Researcher: The target is the chloroplast small ribosomal subunit protein uS19c of Cyanidium caldarium: MSRSIKKGPYVHFKLLKNTNNLNLSNSKRVIKTWSRSSVILPSMVGHTIAVHNGKIHVPIFISDQMVGHKLGEFAFTRSFRSHAKIDKKIRK

The starting antibody Fv, numbered sequentially along each chain, is: VH: EVKLEESGGGLVQPGGSLKLSCAASGFTISSADMSWVRQTPDKRLELVAATLGGGSFIYYPDSVKGRFTISRDRAKNTLYLQMSSLKSEDTAMYYCTRLEPLGGRVLAYWGQGTLVTVSA VL: DIVMTQSQKFMSTSVGDRVTVTCKASQNIFNQLAWYQQKPGQSPKGLIYSASTRASGVPDRFIGSGSGTDFTLTISNVQSGDLAEYFCQQGIILSLTFGAGTKLELK

Predicted complex (target, then binder):
Amino acid sequence: MSRSIKKGPYVHFKLLKNTNNLNLSNSKRVIKTWSRSSVILPSMVGHTIAVHNGKIHVPIFISDQMVGHKLGEFAFTRSFRSHAKIDKKIRK
Amino acid sequence: EVKLEESGGGLVQPGGSLKLSCAASGFTISSADMSWVRQTPDKRLELVAATLGGGSFIYYPDSVKGRFTISRDRAKNTLYLQMSSLKSEDTAMYYCTRLEPLGGRVLAYWGQGTLVTVSA
Amino acid sequence: DIVMTQSQKFMSTSVGDRVTVTCKASQNIFNQLAWYQQKPGQSPKGLIYSASTRASGVPDRFIGSGSGTDFTLTISNVQSGDLAEYFCQQGIILSLTFGAGTKLELK
């Protein structure tokens, strides 16, 4: 019934398009995105991608060691609805 | 060759305003990523403003957002920090810096700093 | 935000010794770590970039290492001119947070 499906890396199409356009124009502009689930591709290395964390865009510098990670891993969520389970390791 | 020279520091009362200047030479300031970093009396360093991507992105930490404004004058090749609603905790040496993408954003060039003292 | 921790505020040493300054990040910053040296009365100066790359003009006795969350700056054959304060800084998120500094002093 249920099966494990290995999917390729997800990248929001507007993020990919903006990155490619900046690479073609050799531009230093900051890329804004809301796509926390997008996977960092090699074409993104050297760009600053500002990822929305629910409140602000967090500017993240992309290096080659980050390829394959998701952008959301670096844009901390400060929402009061992000669950208190994150606090479990700090009880003192 | 690259040189950054801050000015405009001084003594100011709480609630007051001050405008810092950073004269740049050896490069075109409007094409560079620039920031202001302060060092408080306890030696702690904090980024207080940055302008990236030719001015397409401006950053302020929560500690100064709404009170500080980074700007530049292309004709004078000068970076500014407008500070308002100053508090005693804003007392610090303020450095103008140029950022470089050297495996992360790094503060590659520093001025000598200008001292801001907020005291009644 | 990313907290950078330098657990030793002061370190005593002698000329010719080897010292190791530590820096820990509260989350993975890969190799996006810089070290700065600040001598009394001077502004900070870039020492190490990308965790291990020396800035131009920095002697090879300054060795940066580490990745992820744990980083070190090792100074071999300490000279009197190395007596300064050392700061680490994360470069991955634009807040560019710094460690509180480690001051290297003569015994």

All structures and binding effects here are computed predictions, not laboratory measurements.

With H: and L: marking the binder's chains and target residues unprefixed, characterise the first trial: G to S at position L:91 and I to T at L:92.

Modeller: Predicted binding suffers. In CDR-L3, L:I92 makes a backbone hydrogen bond with F61 and rests against M66 and F74. Threonine bonds to T48 instead, in a different pose, and L:S91 finds no stable contact. Shrinking a hydrophobic anchor may be responsible.

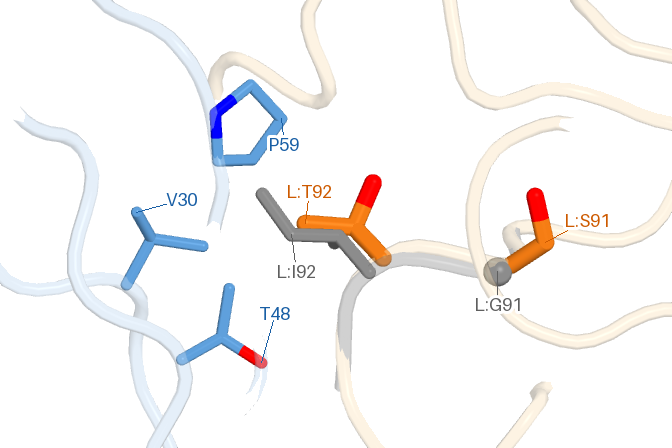
I to T at L:92 and G to S at L:91 near V30, T48 and P59, with the old binder overlaid on the new pose, old side chains gray, new ones orange and target residues blue. Here and below, any dashes link polar atoms that lie close in one sampled model; the discussion ignores those that don't recur across predictions.

Researcher: Which way does binding move with F to S at H:57 and Q to N at L:32?

Modeller: Downward, in the prediction. H:F57 in CDR-H2 covers V30, K32, A50 and P59, while L:Q32 hydrogen-bonds to S63 and the F61 backbone. The smaller replacements give up these interactions, and the pose changes, bringing H:S57 to V45.

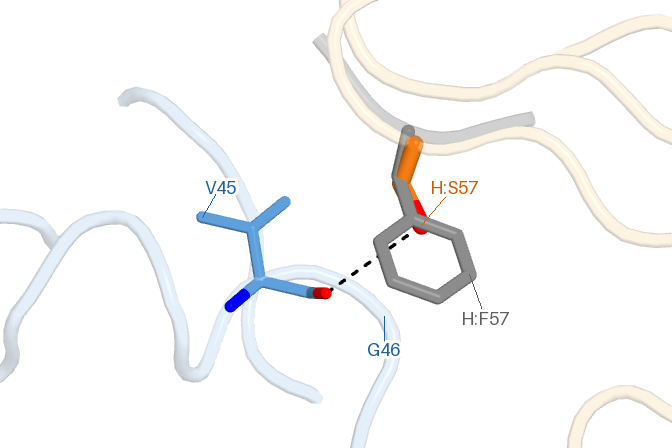
F to S at H:57 near V45 and G46, with the old binder overlaid on the new pose.

Researcher: Do D to N at H:33 and L to E at L:94 do anything to binding?

Modeller: Yes, they are predicted to weaken it greatly. H:D33 only grazes K28, but L:L94 lies against P59 and bonds to its backbone. The variant has no reliable pose, so I can only suspect that charge suits this nonpolar spot poorly.

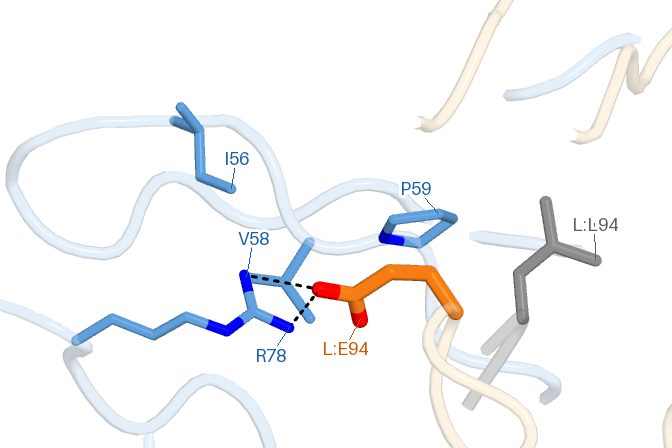
L to E at L:94, with I56, V58, P59 and R78.

Researcher: Assess whether S to A at H:56 and L to Y at L:94 damage binding.

Modeller: They do, as modelled. Tyrosine keeps leucine's interactions with P59, alanine loses only faint contact with R29 and V30, and H:L52 even reaches P59. The contacts don't explain the decline.

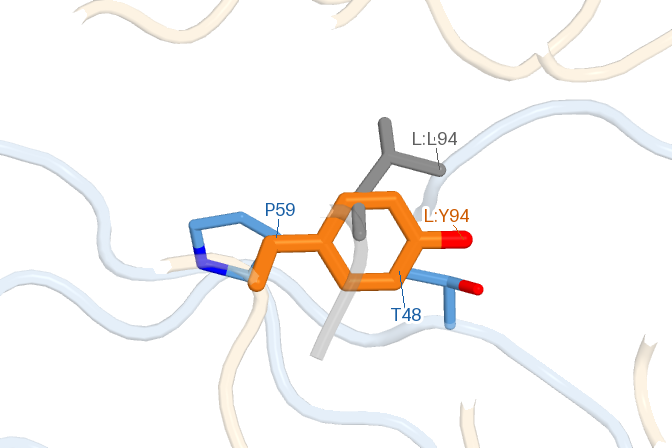
L to Y at L:94, with T48 and P59.

Researcher: With F to Y at H:57 and G to D at L:91, is binding tighter or looser than in the running best?

Modeller: Looser, by prediction. The pose changes, and tyrosine lies against V45 and G46, away from phenylalanine's patch. L:D91 lacks even glycine's light touch on F61. Either mutation could drive the move.

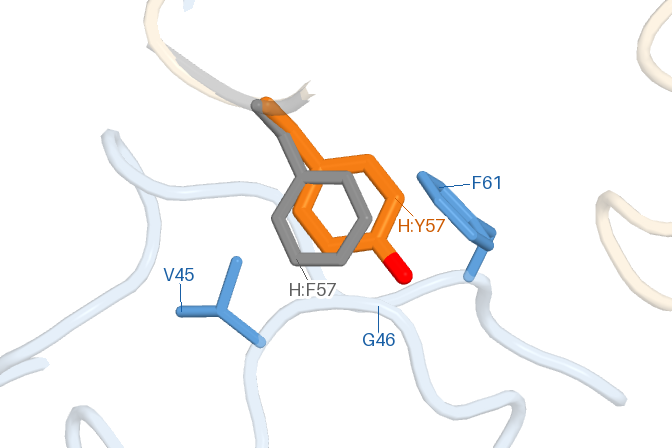
F to Y at H:57 near V45, G46 and F61, with the old binder overlaid on the new pose.

Researcher: Do S to E at H:56 and F to T at H:57 make the binder less sticky?

Modeller: No, it is predicted to be about equally sticky. The pose shifts, glutamate makes no lasting contact, and threonine retains only V30 from phenylalanine's patch. The contacts don't show why this is tolerated. The starting design remains the running best.

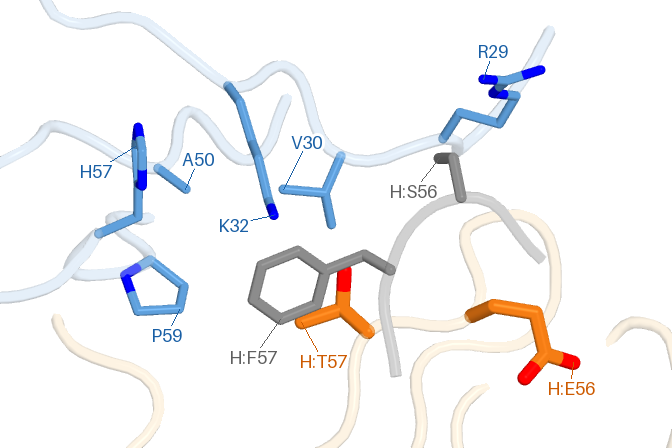
F to T at H:57 and S to E at H:56, with R29, V30, K32 and P59.

Researcher: Characterise the effect of G to K at H:104 and F to T at L:30.

Modeller: Predicted binding is essentially unaltered. L:F30 in CDR-L1 spans Q65, M66, H69 and F74, whereas threonine reaches only F74. L:Q27 also leaves F76, and H:K104 offers no evident compensation, so the tolerance is unexplained. Neither mutation is kept.

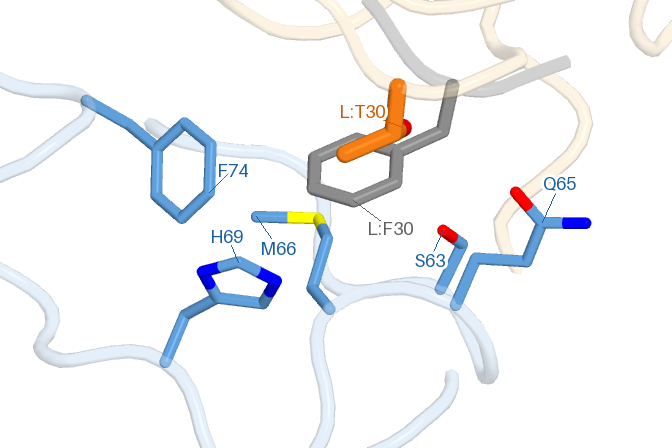
F to T at L:30, with Q65, M66, H69 and F74.

Researcher: Where does binding go with G to Q at H:103 and L to F at L:94?

Modeller: It is expected to fall. The pose shifts, L:94 loses P59, backbone bond included, and H:L52 leaves V30. Glutamine adds no stable contact. With tyrosine and glutamate also faring poorly, L:94 may prefer an aliphatic side chain, though none was tried alone.

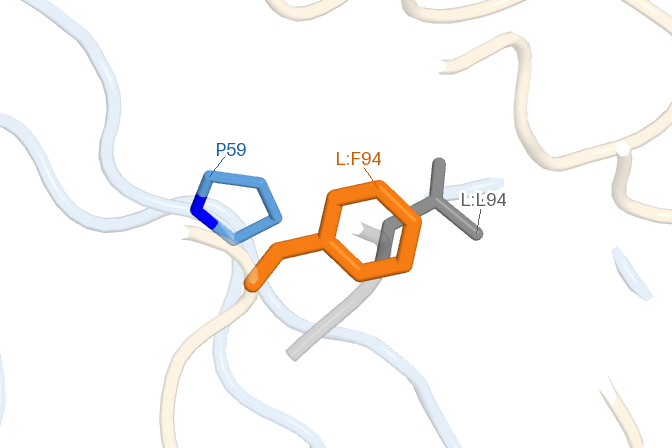
L to F at L:94, with P59.

Researcher: Do P to L at H:101 and Q to Y at L:27 have any effect?

Modeller: Yes, they strengthen predicted binding, and this becomes the running best. L:Q27 touches just F76, but tyrosine adds F74 and a hydrogen bond to the E73 backbone. L:I2 also gains F76, while H:101 in CDR-H3 trades F61 for G46. A ring with a polar tip plausibly suits this aromatic patch, though both mutations may contribute.

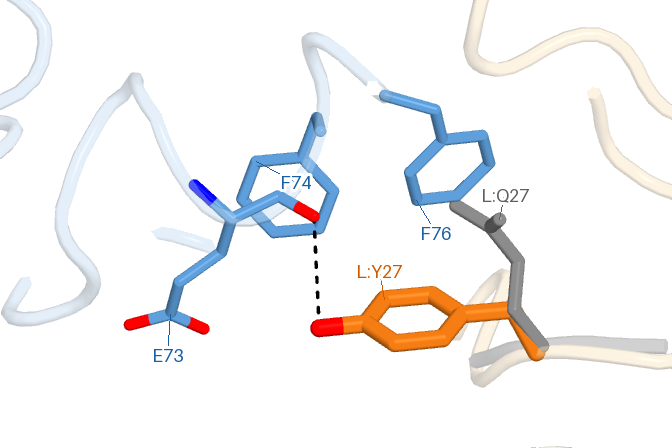
Q to Y at L:27, with E73, F74 and F76.

Researcher: Assess whether G to D at L:91 and I to F at L:92 do harm.

Modeller: They do; computed binding suffers. Phenylalanine preserves isoleucine's contacts, and aspartate skims F61 as glycine does, so the contacts give no explanation. Every pair replacing L:G91 has fared worse, perhaps because CDR-L3 needs glycine's compactness or flexibility.

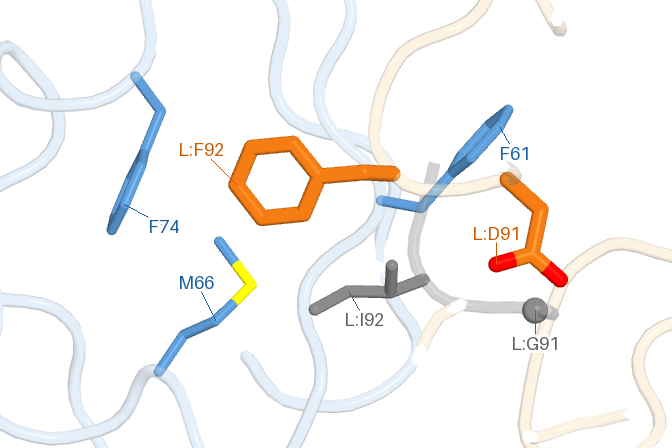
I to F at L:92 and G to D at L:91, with F61, M66 and F74.

Researcher: Is a variant with L to F at H:52 and F to Y at H:57 more or less avid than the running best?

Modeller: Far less avid, in the prediction. H:L52 sits against V30 and F61, but phenylalanine merely brushes V30. H:Y57 loses A50, although it bonds to the backbone of target H57. The larger side chains may fit this surface poorly together.

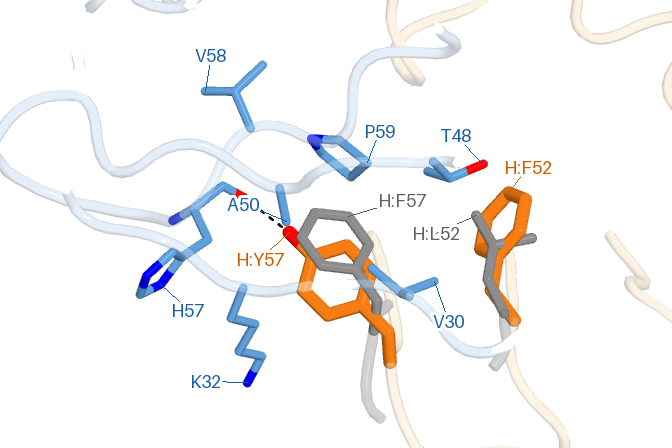
F to Y at H:57 and L to F at H:52, with V30, A50, H57 and P59.

Researcher: Is the binder less sticky with L to I at H:52 and R to Y at H:105?

Modeller: No, it is predicted to be stickier, and both carry forward. Isoleucine keeps V30 but drops F61, and tyrosine preserves arginine's T48 hydrogen bond and F61 contact. H:Y59 gains P59 and H:L101 moves to F61, though L:N31 and L:Q32 lose bonds to the target backbone. Better nonpolar packing may outweigh those losses.

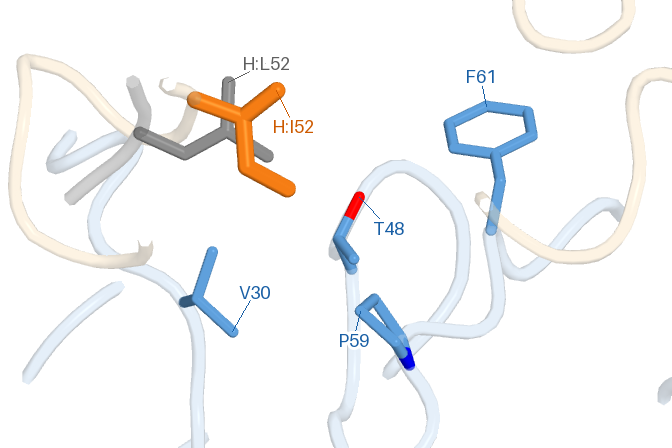
L to I at H:52, with V30, T48, P59 and F61.

Researcher: Characterise F to Q at L:30 together with N to T at L:31.

Modeller: Predicted binding suffers badly. Glutamine keeps Q65 and M66 but loses H69 and F74, while L:31 remains marginal at Q65. Losing the ring may matter, but threonine was tolerated at L:30 in an earlier design, so context probably counts.

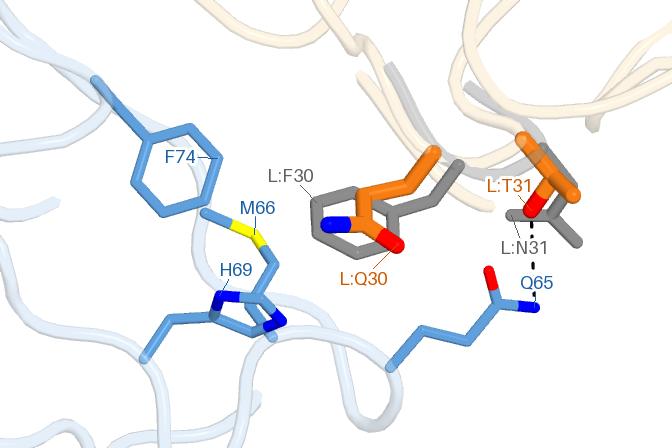
F to Q at L:30 and N to T at L:31, with Q65, M66, H69 and F74.

Researcher: Which direction does binding take with Y to D at L:27 and F to L at L:30?

Modeller: Sharply downward, as modelled. Aspartate keeps F76 but loses E73 and F74, and leucine misses H69. Further away, H:Y59 leaves P59 and the salt bridge from H:D62 to K55 breaks. Removing both rings probably loosens the wider interface.

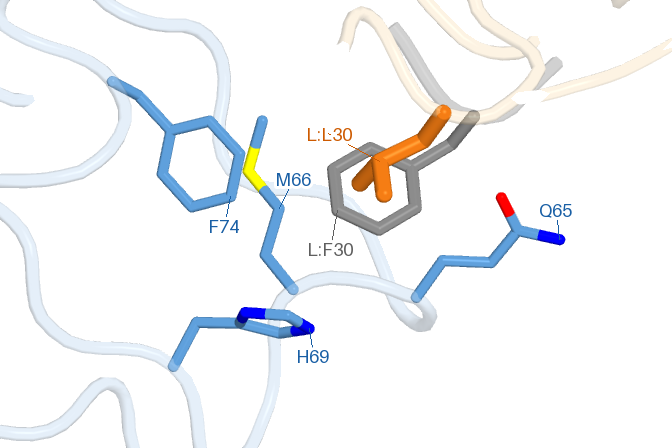
F to L at L:30, with Q65, M66, H69 and F74.

Researcher: Do Y to E at L:27 and Q to W at L:32 change anything?

Modeller: Yes, they weaken predicted binding greatly. L:Y27 lies along E73, F74 and F76, and L:Q32 bonds to S63, but no trustworthy pose emerges for the variant. Repulsion from E73 or crowding by tryptophan are only guesses.

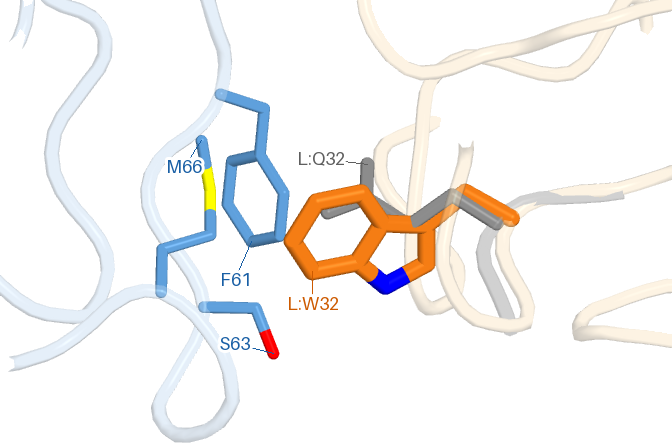
Q to W at L:32, with F61, S63 and M66.

Researcher: Assess whether G to R at H:53 and F to L at H:57 damage binding.

Modeller: They do, severely, in the prediction. Arginine gains a bond to the K28 backbone, but leucine holds only P59 from phenylalanine's patch. H:S56 loses R29 and V30, and H:Y59 loses P59. Restored backbone bonds from L:N31 and L:Q32 apparently cannot offset the disruption of CDR-H2.

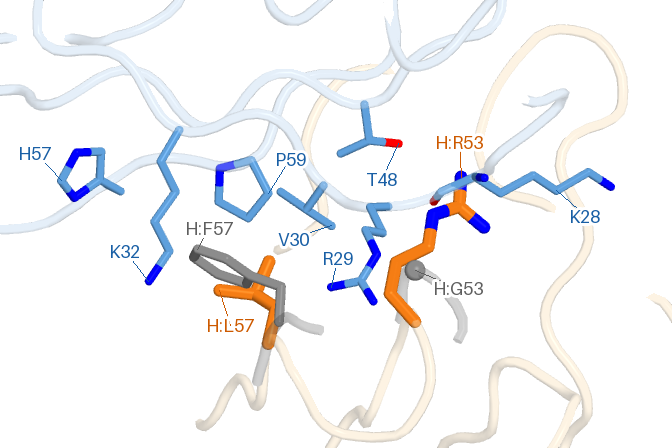
F to L at H:57 and G to R at H:53, with K28, R29, V30 and P59.

Researcher: With L to G at H:102 and Y to P at H:105, is binding more or less avid than in the running best?

Modeller: More avid, by prediction, making this the running best. H:102 has no stable contact either way, and proline keeps F61 while giving up the T48 hydrogen bond. H:D33 gains a salt bridge with K28, L:N31 bonds to Q65 and L:L94 reaches T48, though L:I92 leaves M66. A reshaped CDR-H3 may let the other loops settle better.

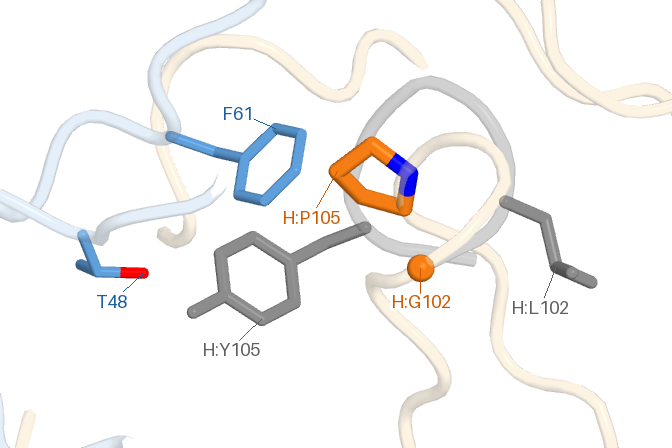
Y to P at H:105 and L to G at H:102, with T48 and F61.

Researcher: Do F to M at H:57 and I to F at L:92 reduce stickiness?

Modeller: Yes, the binder is predicted to be much less sticky. Methionine keeps V30 and P59 but loses K32, A50 and target H57, and the R29 contact from H:S56 and the K55 salt bridge also go. L:F92 adds I60 and M66, yet extra contact need not mean a better fit.

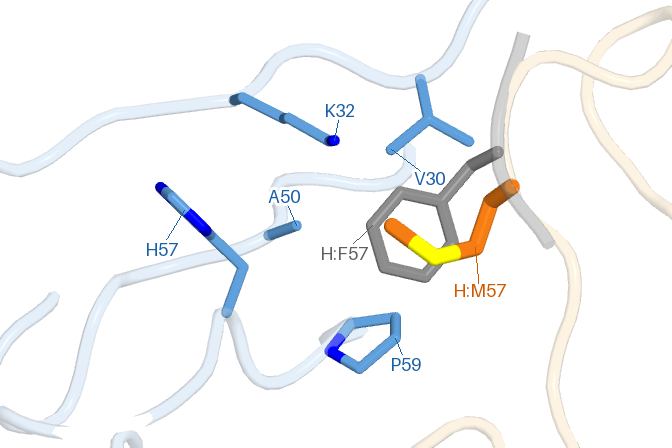
F to M at H:57, with V30, K32, A50, H57 and P59.

Researcher: Which design is best overall?

Modeller: The one carrying H:I52, H:L101, H:G102, H:P105 and L:Y27. It is predicted to bind far better than the start, with a confidently modelled interface: VH: EVKLEESGGGLVQPGGSLKLSCAASGFTISSADMSWVRQTPDKRLELVAATIGGGSFIYYPDSVKGRFTISRDRAKNTLYLQMSSLKSEDTAMYYCTRLELGGGPVLAYWGQGTLVTVSA VL: DIVMTQSQKFMSTSVGDRVTVTCKASYNIFNQLAWYQQKPGQSPKGLIYSASTRASGVPDRFIGSGSGTDFTLTISNVQSGDLAEYFCQQGIILSLTFGAGTKLELK

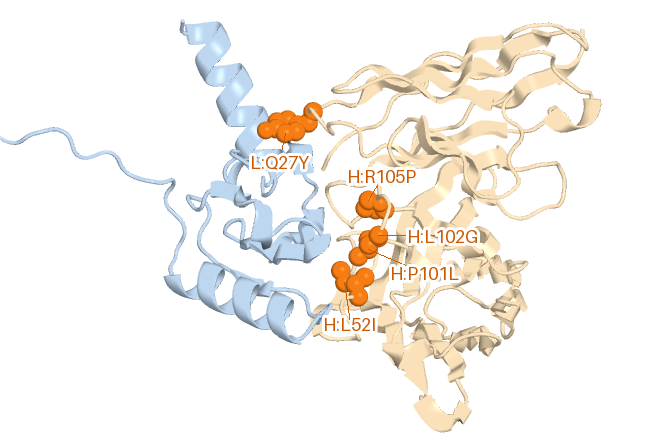
The final complex, target pale blue and binder pale orange, with side chains that differ from the start as orange spheres.

Researcher: What does this target want from a binder?

Modeller: The predictions favor nonpolar cover around P59 and F61, anchored by backbone hydrogen bonds from aliphatic L:I92 and L:L94, with H:L101 and H:P105 against F61 and H:I52 against V30. They favor rings on either side: H:F57 over V30, A50 and P59, and L:Y27 and L:F30 around F74. Acidic H:D33 and H:D62 pair with K28 and K55.

They disfavor acids at L:27 and L:94, rings at H:52, L:92 and L:94, and replacing L:G91 or L:Q32. Replacing H:F57 or L:F30 never helps, and only threonine variants break even. Since all mutations come in pairs, these single-position preferences remain inferences.